# Tuning an antibody Fv against a DUF3791 protein

The target is a DUF3791 domain-containing protein from the Terrabacteria group.

Target sequence: MTELEHRQIDFSVFVLYRLAERWNKSVPETYRILDKADALDGYLIPGYDMLHTLGSEYLINDVTDYVRDHGALV

Starting Fv, numbered sequentially along each chain: VH: QVQLQQSGPRLVRPSQTLSLTCAISGDSVSNTDALWNWIRQSPSRGLEWLGYTFYNGKWRNDYAVSVKSRITVNPDTSRNQFTLQLNSVTPEDTALYYCARRGVKGYFDYWGQGTLVTVSS VL: QSALTQPASVSGSPGQSITISCTGTSSDVYSFYYVSWYQQHPDKAPKVLLYYVSERPSGVSSRFSGSKSGNTASLTISGLQAEDQADYHCSSPGDEDGTVFGGGTKLTVL

Modelled complex:
């Protein structure tokens, strides 16, 4: 695993846990919502370079908007 | 090569609006890989991030909690610049103001020359 | 929102090494993967030395190195030179603020 891939995974895990708190849902359910919206491979990973530079509150709001735009009820 | 050139008044009276402009050359304010920031510096508070604007399909903004009720940062694509407006200033807003670009590595790679703004009657 | 704590001043002699610390609260451990360090000479804008804790942008001397342990990041300057006399700032992403800075450290080269 490359250093970049390690950072991308750590970032995605950070986002997952913060979203679970924000949405008041379990981590597995939060993961399923992200996966259904293709948010991991379709947004977080390809956008890592920009997204990791944002403040955490802004980031969590942005990902919430992303999954809502892709049909999620959160 | 990216360059940031600041302009705006150096003296502002209390309760007025502080307005500064940052003109960009060598990059676009709509560059999707950059955030356009305002940062100020004073002896009592050091460096203090104020806010940014950036474009990622929509224009997005974020502001420091300490100034969120009084600040606006706006892009101007036609002039390739961005502005700071800070309303209802007090002497505590006296500082050296910088505009700065933040790239995808998460650091401020280009800075304006700085504008020392004094808020005094 | 966490404050980043730096010593107010440090000093060293030419040729020596010095280390400057930057400490956040324990809740900031994740943000400390993204610490940046800036050098600022009098009447100049800050200039980046390090990002991602230890990565050097092109053109920055290998005399500048960085590390972290938990919520403390460190900047080490080896082979001190007179031109290293400056202010040094750390920064990281914040929770509610996009970026937070340390209070700054004045380095004196004696």
């Amino acid at each position: 695993m490359t250093e970049l891939e390690h950072r991308q995974i750590d970032f995605s895990v950070f986002v997952l846990y913060r979203l679970a708190e924000r949405w008041n849902k379990s981590v597995p359910e939060t993961y399923r919502i992200l996966d259904k919206a293709d948010a991991l491979d379709g947004y977080l990973i390809p956008g890592y370079d920009m997204l990791h530079t944002l403040g955490s509150e802004y980031l969590i709001n942005d990902v919430t908007d992303y999954v809502r735009d892709h049909g999620a009820l959160v | 090569q990216v360059q940031l050139q600041q302009s705006g008044p150096r003296l502002v009276r209390p309760s007025q609006t502080l307005s500064l402009t940052c003109a960009i050359s060598g990059d676009s304010v709509s560059n999707t890989d950059a955030l356009w920031n305002w940062i100020r510096q004073s002896p009592s508070r050091g460096l203090e991030w104020l806010g940014y604007t950036f474009y990622n399909g929509k224009w997005r903004n974020d502001y420091a909690v300490s100034v969120k009720s009084r600040i606006t940062v706006n892009p101007d694509t036609s002039r390739n610049q961005f502005t700071l407006q800070l309303n209802s200033v007090t002497p505590e807003d006296t500082a050296l103001y910088y505009c700065a670009r933040r790239g995808v590595k998460g650091y401020f790679d280009y800075w304006g020359q700085g504008t020392l703004v004094t808020v005094s009657s | 929102q966490s404050a980043l704590t730096q010593p107010a001043s440090v000093s060293g002699s030419p040729g020596q090494s010095i280390t400057i610390s930057c400490t956040g609260t324990s809740s900031d451990v994740y943000s400390f993967y993204y610490v940046s360090w800036y050098q600022q000479h009098p009447d100049k804008a800050p200039k980046v030395l390090l990002y991602y804790v230890s990565e050097r942008p092109s053109g920055v001397s290998s005399r500048f190195s960085g590390s972290k342990s938990g919520n403390t990041a460190s900047l080490t300057i080896s082979g001190l030179q007179a031109e290293d006399q400056a202010d040094y700032h750390c920064s990281s992403p914040g929770d509610e603020d996009g970026t937070v800075f340390g209070g700054g450290t004045k380095l004196t080269v004696l």

Nothing here is measured in an assay; all structures and effects on binding are a model's predictions.

## Candidate 1

Two VL mutations, Y to E at position 33 and P to S at position 93, give a candidate that scores below the starting design, which remains the baseline. VL Y33 has no stable target contact, and VL P93 only grazes target L54. The mutant cannot be placed reliably on the target. Losing a rigid proline or adding a charge may disturb the loops, but the two effects cannot be separated.

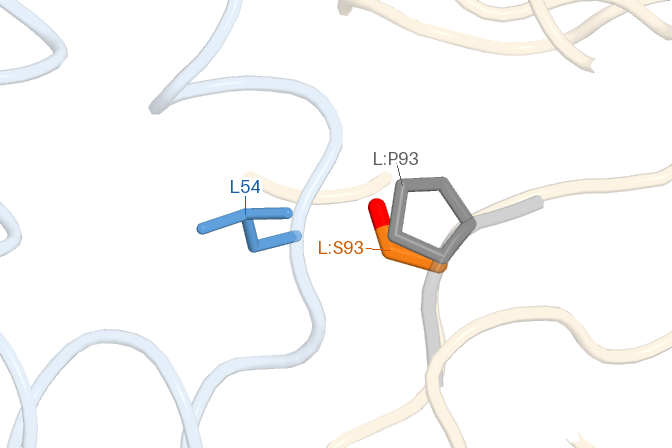
P to S at VL position 93 is shown near target L54, with the old side chain gray, the new one orange and the target residue blue. These views use one predicted model apiece and draw its polar contacts as dashes; the discussion ignores those that don't recur across predictions.

## Candidate 2

With Y to I at VL position 30 and D to S at VL position 95, the Fv is predicted to bind worse. In the baseline, VL Y30 rests against target F11 and F14. VL D95 forms main-chain hydrogen bonds with target S56 and E57, and also bonds to the S56 side chain. The mutant's pose is too uncertain to show which contacts survive, and neither mutation is kept.

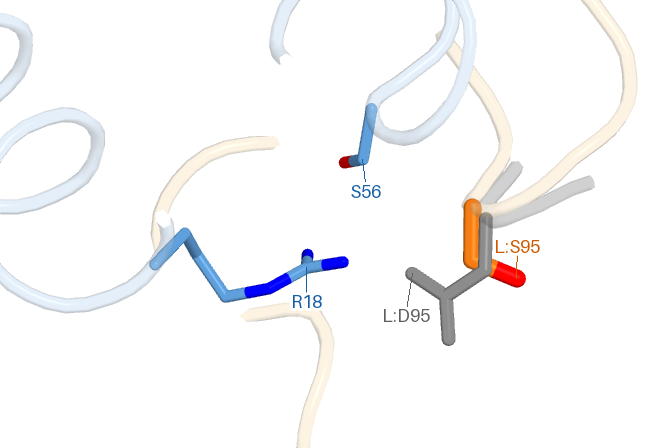
D to S at VL position 95 is shown with target R18 and S56.

## Candidate 3

On its own, Y to I at VL position 30 scores far below the baseline. No reliable pose emerges, but a likely reason is that isoleucine, although hydrophobic, lacks a flat ring to lay against target F11 and F14. This mutation alone could therefore account for the decline in candidate 2, where VL S95 may even have softened the loss.

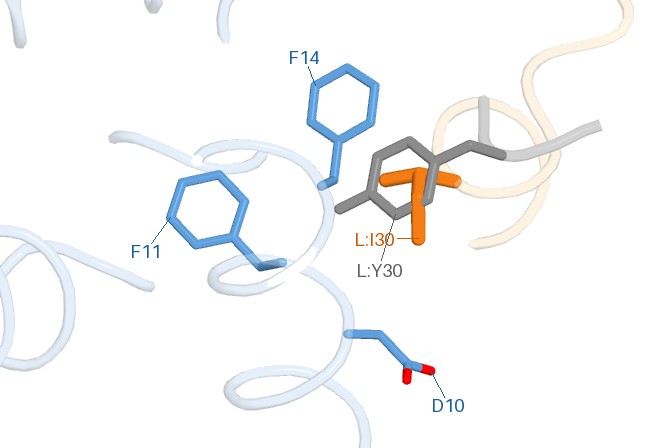
Y to I at VL position 30 appears beside target D10, F11 and F14.

## Candidate 4

The mutation Y to L at VL position 52 yields an Fv predicted to bind far worse. This CDR-L2 tyrosine lies against target R7 and H52 and hydrogen-bonds to the histidine. Leucine has neither the ring nor the hydroxyl, which plausibly explains the loss, although the mutant has no dependable pose. The tyrosine stays.

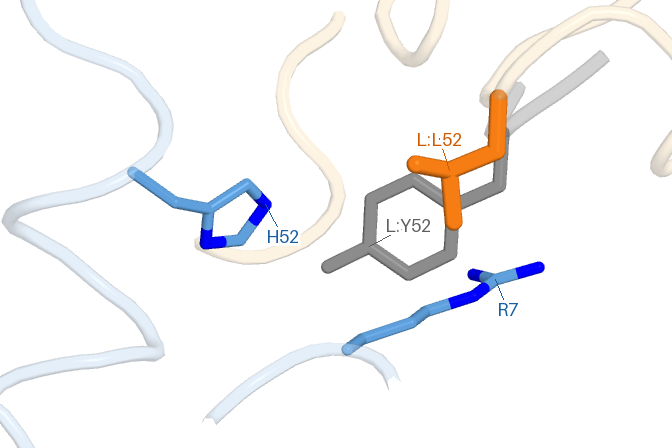
Y to L at VL position 52 is drawn with target R7 and H52.

## Candidate 5

Changing E to H at VL position 96 leaves the candidate about level with the baseline. The glutamate only brushes target E57, whereas the histidine hydrogen-bonds to it. A new hydrogen bond need not bring a net gain, since polar groups must give up bonds with water to form it. The baseline keeps VL E96.

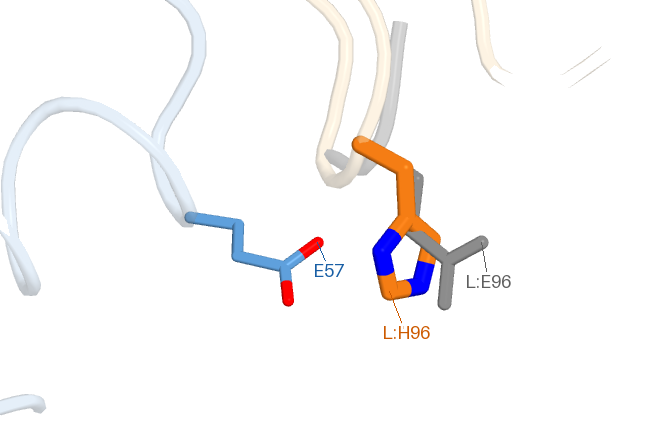
E to H at VL position 96 is shown next to target E57.

## Candidate 6

Combining L to V at VH position 35 with F to M at VL position 32 scores above the baseline, and both mutations are carried forward. VH V35 sits against target M50, as the leucine did. Neither side chain at VL position 32 holds a lasting target contact. The contacts do not explain the gain, and it cannot be assigned to either mutation.

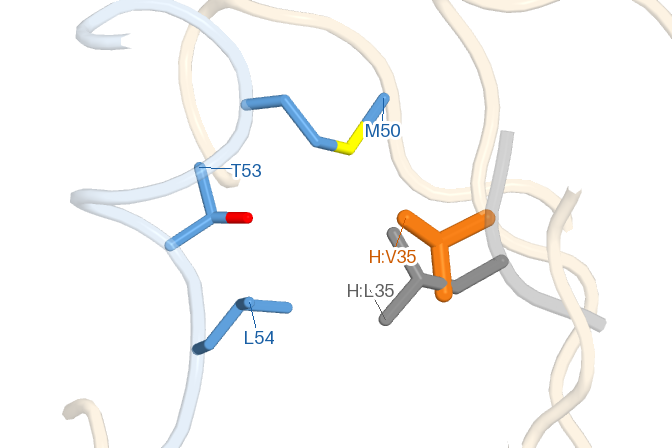
L to V at VH position 35 appears with target M50, T53 and L54.

## Candidate 7

With G to Y at VL position 98, the Fv is predicted to bind far worse, and the mutation is dropped. This CDR-L3 glycine lies just within reach of target T53, L54 and G55, where a helix gives way to a loop. The mutant has no trustworthy pose, but there is probably too little room for a tyrosine ring. A residue with little contact may still matter by being small.

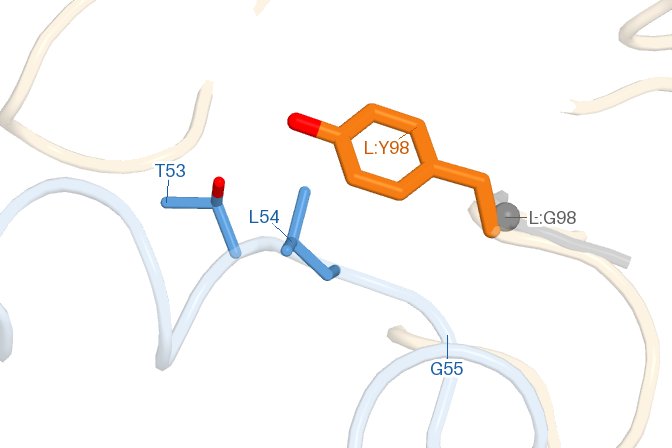
G to Y at VL position 98 is overlaid on the earlier design's pose, with target T53, L54 and G55.

## Candidate 8

The mutation Y to F at VL position 30 scores below the baseline. The phenylalanine still meets target F11 and F14 and also touches target D10. Elsewhere, VL D28 gains a salt bridge to target R18, while VL D95 loses a hydrogen bond to target S56. The ring seems to supply much of what this position needs, but the hydroxyl apparently helps too, perhaps by influencing how the loops sit. VL Y30 is retained.

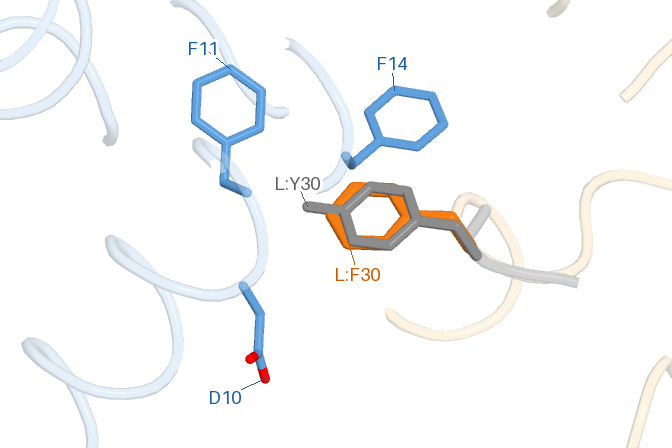
Y to F at VL position 30 is drawn beside target D10, F11 and F14.

## Candidate 9

Pairing Y to I at VL position 30 with G to V at VL position 94 scores far below the baseline, which stands. The first mutation removes the ring that meets target F11 and F14. The second adds a branched side chain where the glycine's backbone bonds to that of target S56. No convincing pose is found. Because VL I30 already fares badly alone, the result says little about the valine.

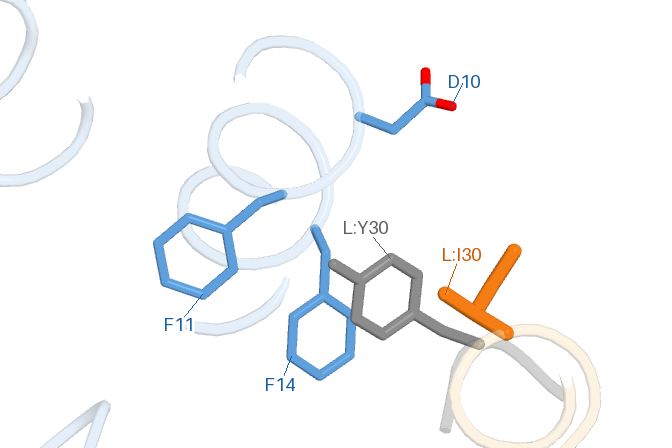
Y to I at VL position 30 is superposed on the earlier design's pose, with target D10, F11 and F14.

## Candidate 10

An Fv with V to T at VH position 104 is predicted to bind better and becomes the baseline. Threonine has nearly the shape of valine and preserves the CDR-H3 contact with target D49. It also gains a backbone hydrogen bond to target H52, although VL Y52 no longer packs against that histidine. The new bond, and a more polar side chain beside an aspartate, may account for the improvement.

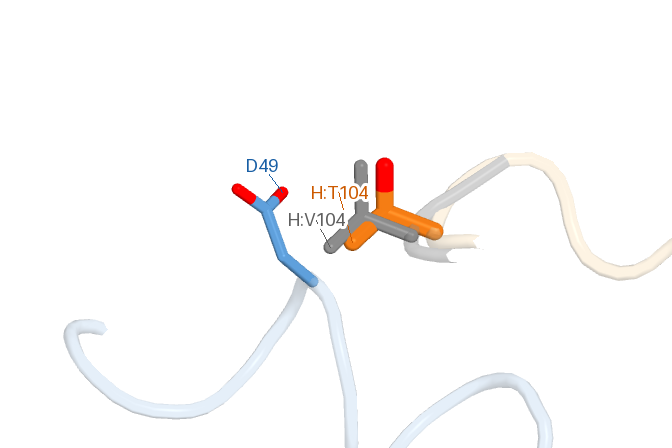
V to T at VH position 104 is shown with target D49.

## Candidate 11

Together, G to Q at VL position 94 and D to H at VL position 95 score far below the baseline, and neither is kept. VL Q94 gives up the main-chain bond to target S56, instead resting on target H52 and bonding to its backbone. VL H95 keeps a main-chain bond to target S56, but loses the other bond to that serine and the one to target E57.

Elsewhere, VH F54 and R60 come against target Y58, VL Y52 regains its packing with target H52, and VH R102 loses a hydrogen bond to target T53. The added contacts apparently cannot make up for the disturbed backbone pairing of CDR-L3.

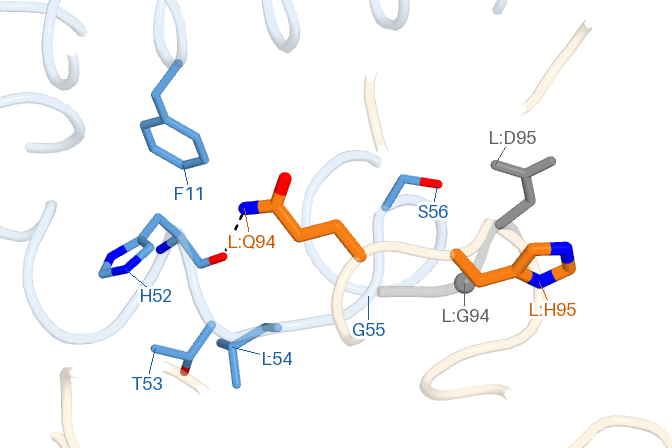
G to Q at VL position 94 and D to H at VL position 95 are shown with target F11 and H52 through S56, with the old binder overlaid on the new pose.

## Candidate 12

With D to F at VL position 28 and Y to V at VL position 30, the Fv is predicted to bind far worse, so the baseline is unchanged. VL D28 touches target F14, but its replacement finds no stable partner. VL V30 reaches target F14 and no longer F11, and VH R102 loses a hydrogen bond to target T53. Poorer coverage of the target's aromatic patch is a likely cause, and both mutations could contribute.

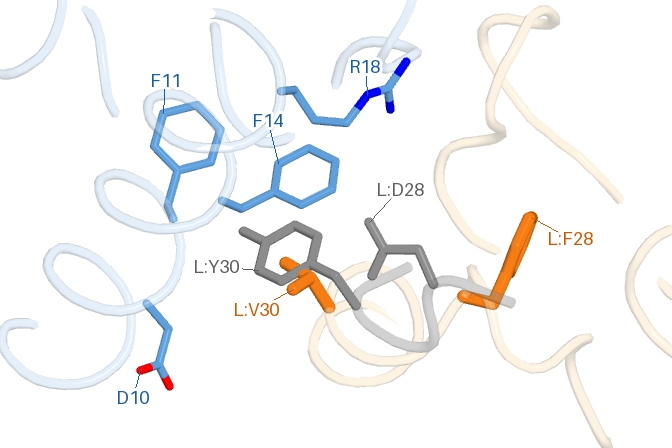
D to F at VL position 28 and Y to V at VL position 30 appear with target D10, F11, F14 and R18.

## Candidate 13

The combination of G to L at VH position 106 and G to Y at VL position 98 scores far below the baseline and is set aside. Both glycines lightly touch target T53, and VL G98 also skims target L54 and G55. Crowding is plausible, though the mutant's placement is uncertain. Since VL Y98 alone causes a large drop in candidate 7, the leucine's effect remains unknown.

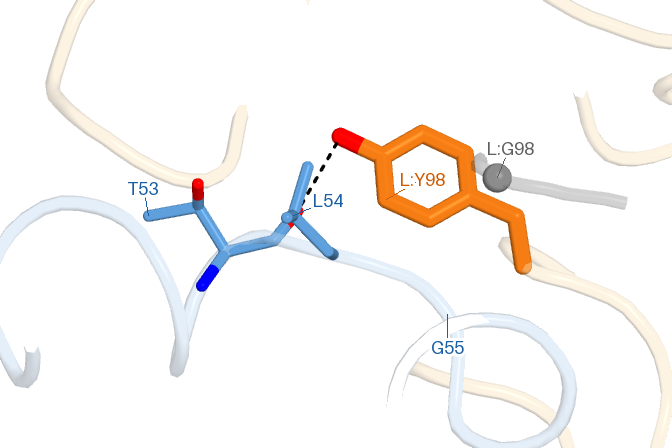
G to Y at VL position 98 is drawn with target T53, L54 and G55.

## Candidate 14

An Fv carrying V to L at VH position 35 and Y to N at VL position 33 is predicted to bind better and replaces the baseline. The restored leucine meets target M50, as the valine did, and neither residue at VL position 33 steadily contacts the target. VH R60 gains a hydrogen bond to target Y58, while VH R102 loses one to target T53.

These shifts offer no clear explanation. Both directions of the exchange at VH position 35 accompany a gain, each alongside another mutation, so neither leucine nor valine is shown to be preferable.

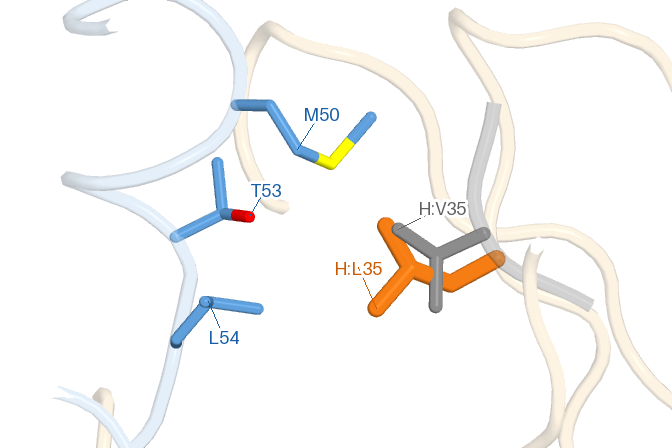
V to L at VH position 35 is shown beside target M50, T53 and L54.

## Candidate 15

Mutating Y to R at VL position 30 gives a candidate that scores far below the baseline and is discarded. The tyrosine now lies against target D10, F11 and F14. Arginine could in principle pair with the aspartate, but no reliable pose supports this. A flexible, charged side chain is probably a poor partner for the two phenylalanines.

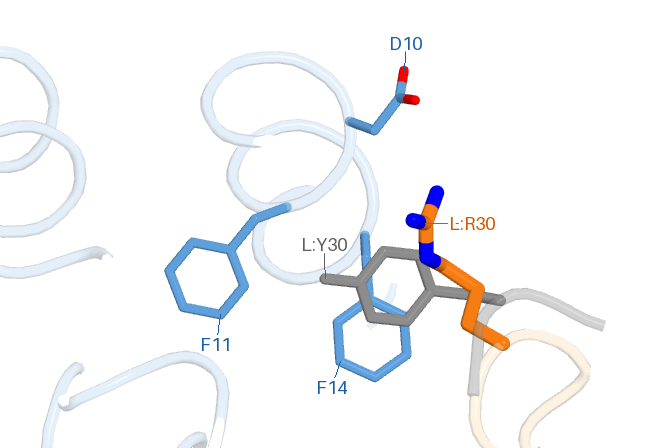
Y to R at VL position 30 appears with target D10, F11 and F14.

## Candidate 16

The mutation R to L at VH position 102 scores above the baseline and is adopted. The arginine rests on target T53 and can hydrogen-bond to its backbone, although bonding between these residues varies among earlier candidates. Leucine keeps only the packing. It may be cheaper to bury a neutral side chain here than a charged one, even at the price of a hydrogen bond.

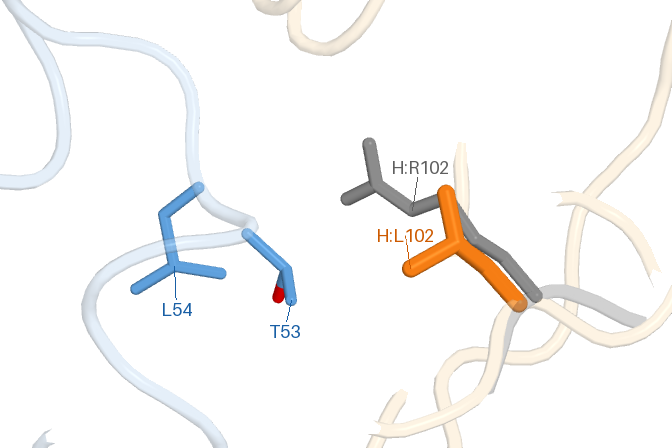
R to L at VH position 102 is drawn with target T53 and L54.

## Candidate 17

With Y to E at VL position 30, the Fv is predicted to bind far worse, and the baseline stands. The glutamate touches target F14 but loses target D10 and F11, plausibly because its charge suits neither an aspartate nor a hydrophobic patch.

The disturbance also spreads. VH Y52 loses contact with target L54, VL Y34 loses its hydrogen bond to target Y48, and VL D95 loses its main-chain bond to target S56. A new salt bridge from VL D28 to target R18 does not appear to compensate.

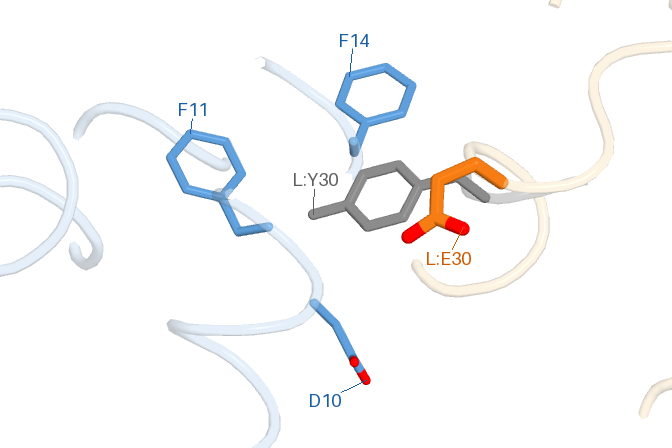
Y to E at VL position 30 is shown with target D10, F11 and F14.

## The final design

Candidate 16 is the best of the series. It has a confidently modelled interface and is predicted to bind far better than the starting Fv. In VH it carries R to L at position 102 and V to T at position 104. In VL it carries F to M at position 32 and Y to N at position 33, neither of which is tested alone.

Final sequence: VH: QVQLQQSGPRLVRPSQTLSLTCAISGDSVSNTDALWNWIRQSPSRGLEWLGYTFYNGKWRNDYAVSVKSRITVNPDTSRNQFTLQLNSVTPEDTALYYCARLGTKGYFDYWGQGTLVTVSS VL: QSALTQPASVSGSPGQSITISCTGTSSDVYSMNYVSWYQQHPDKAPKVLLYYVSERPSGVSSRFSGSKSGNTASLTISGLQAEDQADYHCSSPGDEDGTVFGGGTKLTVL

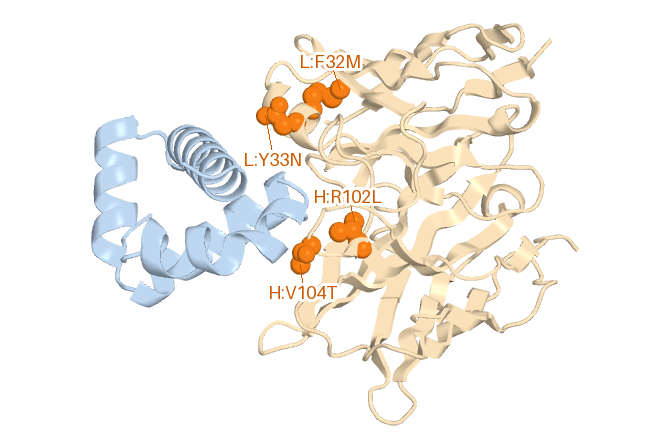
The final complex shows the target in pale blue, the binder in pale orange and the side chains that differ from the start as orange spheres.

## What this target wants from a binder

The predictions favor tyrosines against the target's helices. VL Y30 covers target D10, F11 and F14, and outperforms every replacement tried, even phenylalanine. VL Y52 meets target R7 and hydrogen-bonds to target H52, and leucine is a poor substitute.

Around target D49 to L54, they favor uncharged side chains of modest size: leucine at VH 102 against target T53, threonine at VH 104 beside target D49, and leucine or valine at VH 35 against target M50. They also favor keeping VL G94 and D95, whose backbone pairs with target S56 and E57.

Other contacts complete the modelled interface, though no mutation tests them. VH Y52 and F54 rest on target L54, VH D62 meets target Y58, and VL Y34 bonds to target Y48. Salt bridges join VH R60 to target D62 and VL E55 to target R7.

The predictions argue against charged or aliphatic residues at VL 30, a bulky ring in place of VL G98, and trading the backbone pairing of CDR-L3 for extra contacts elsewhere.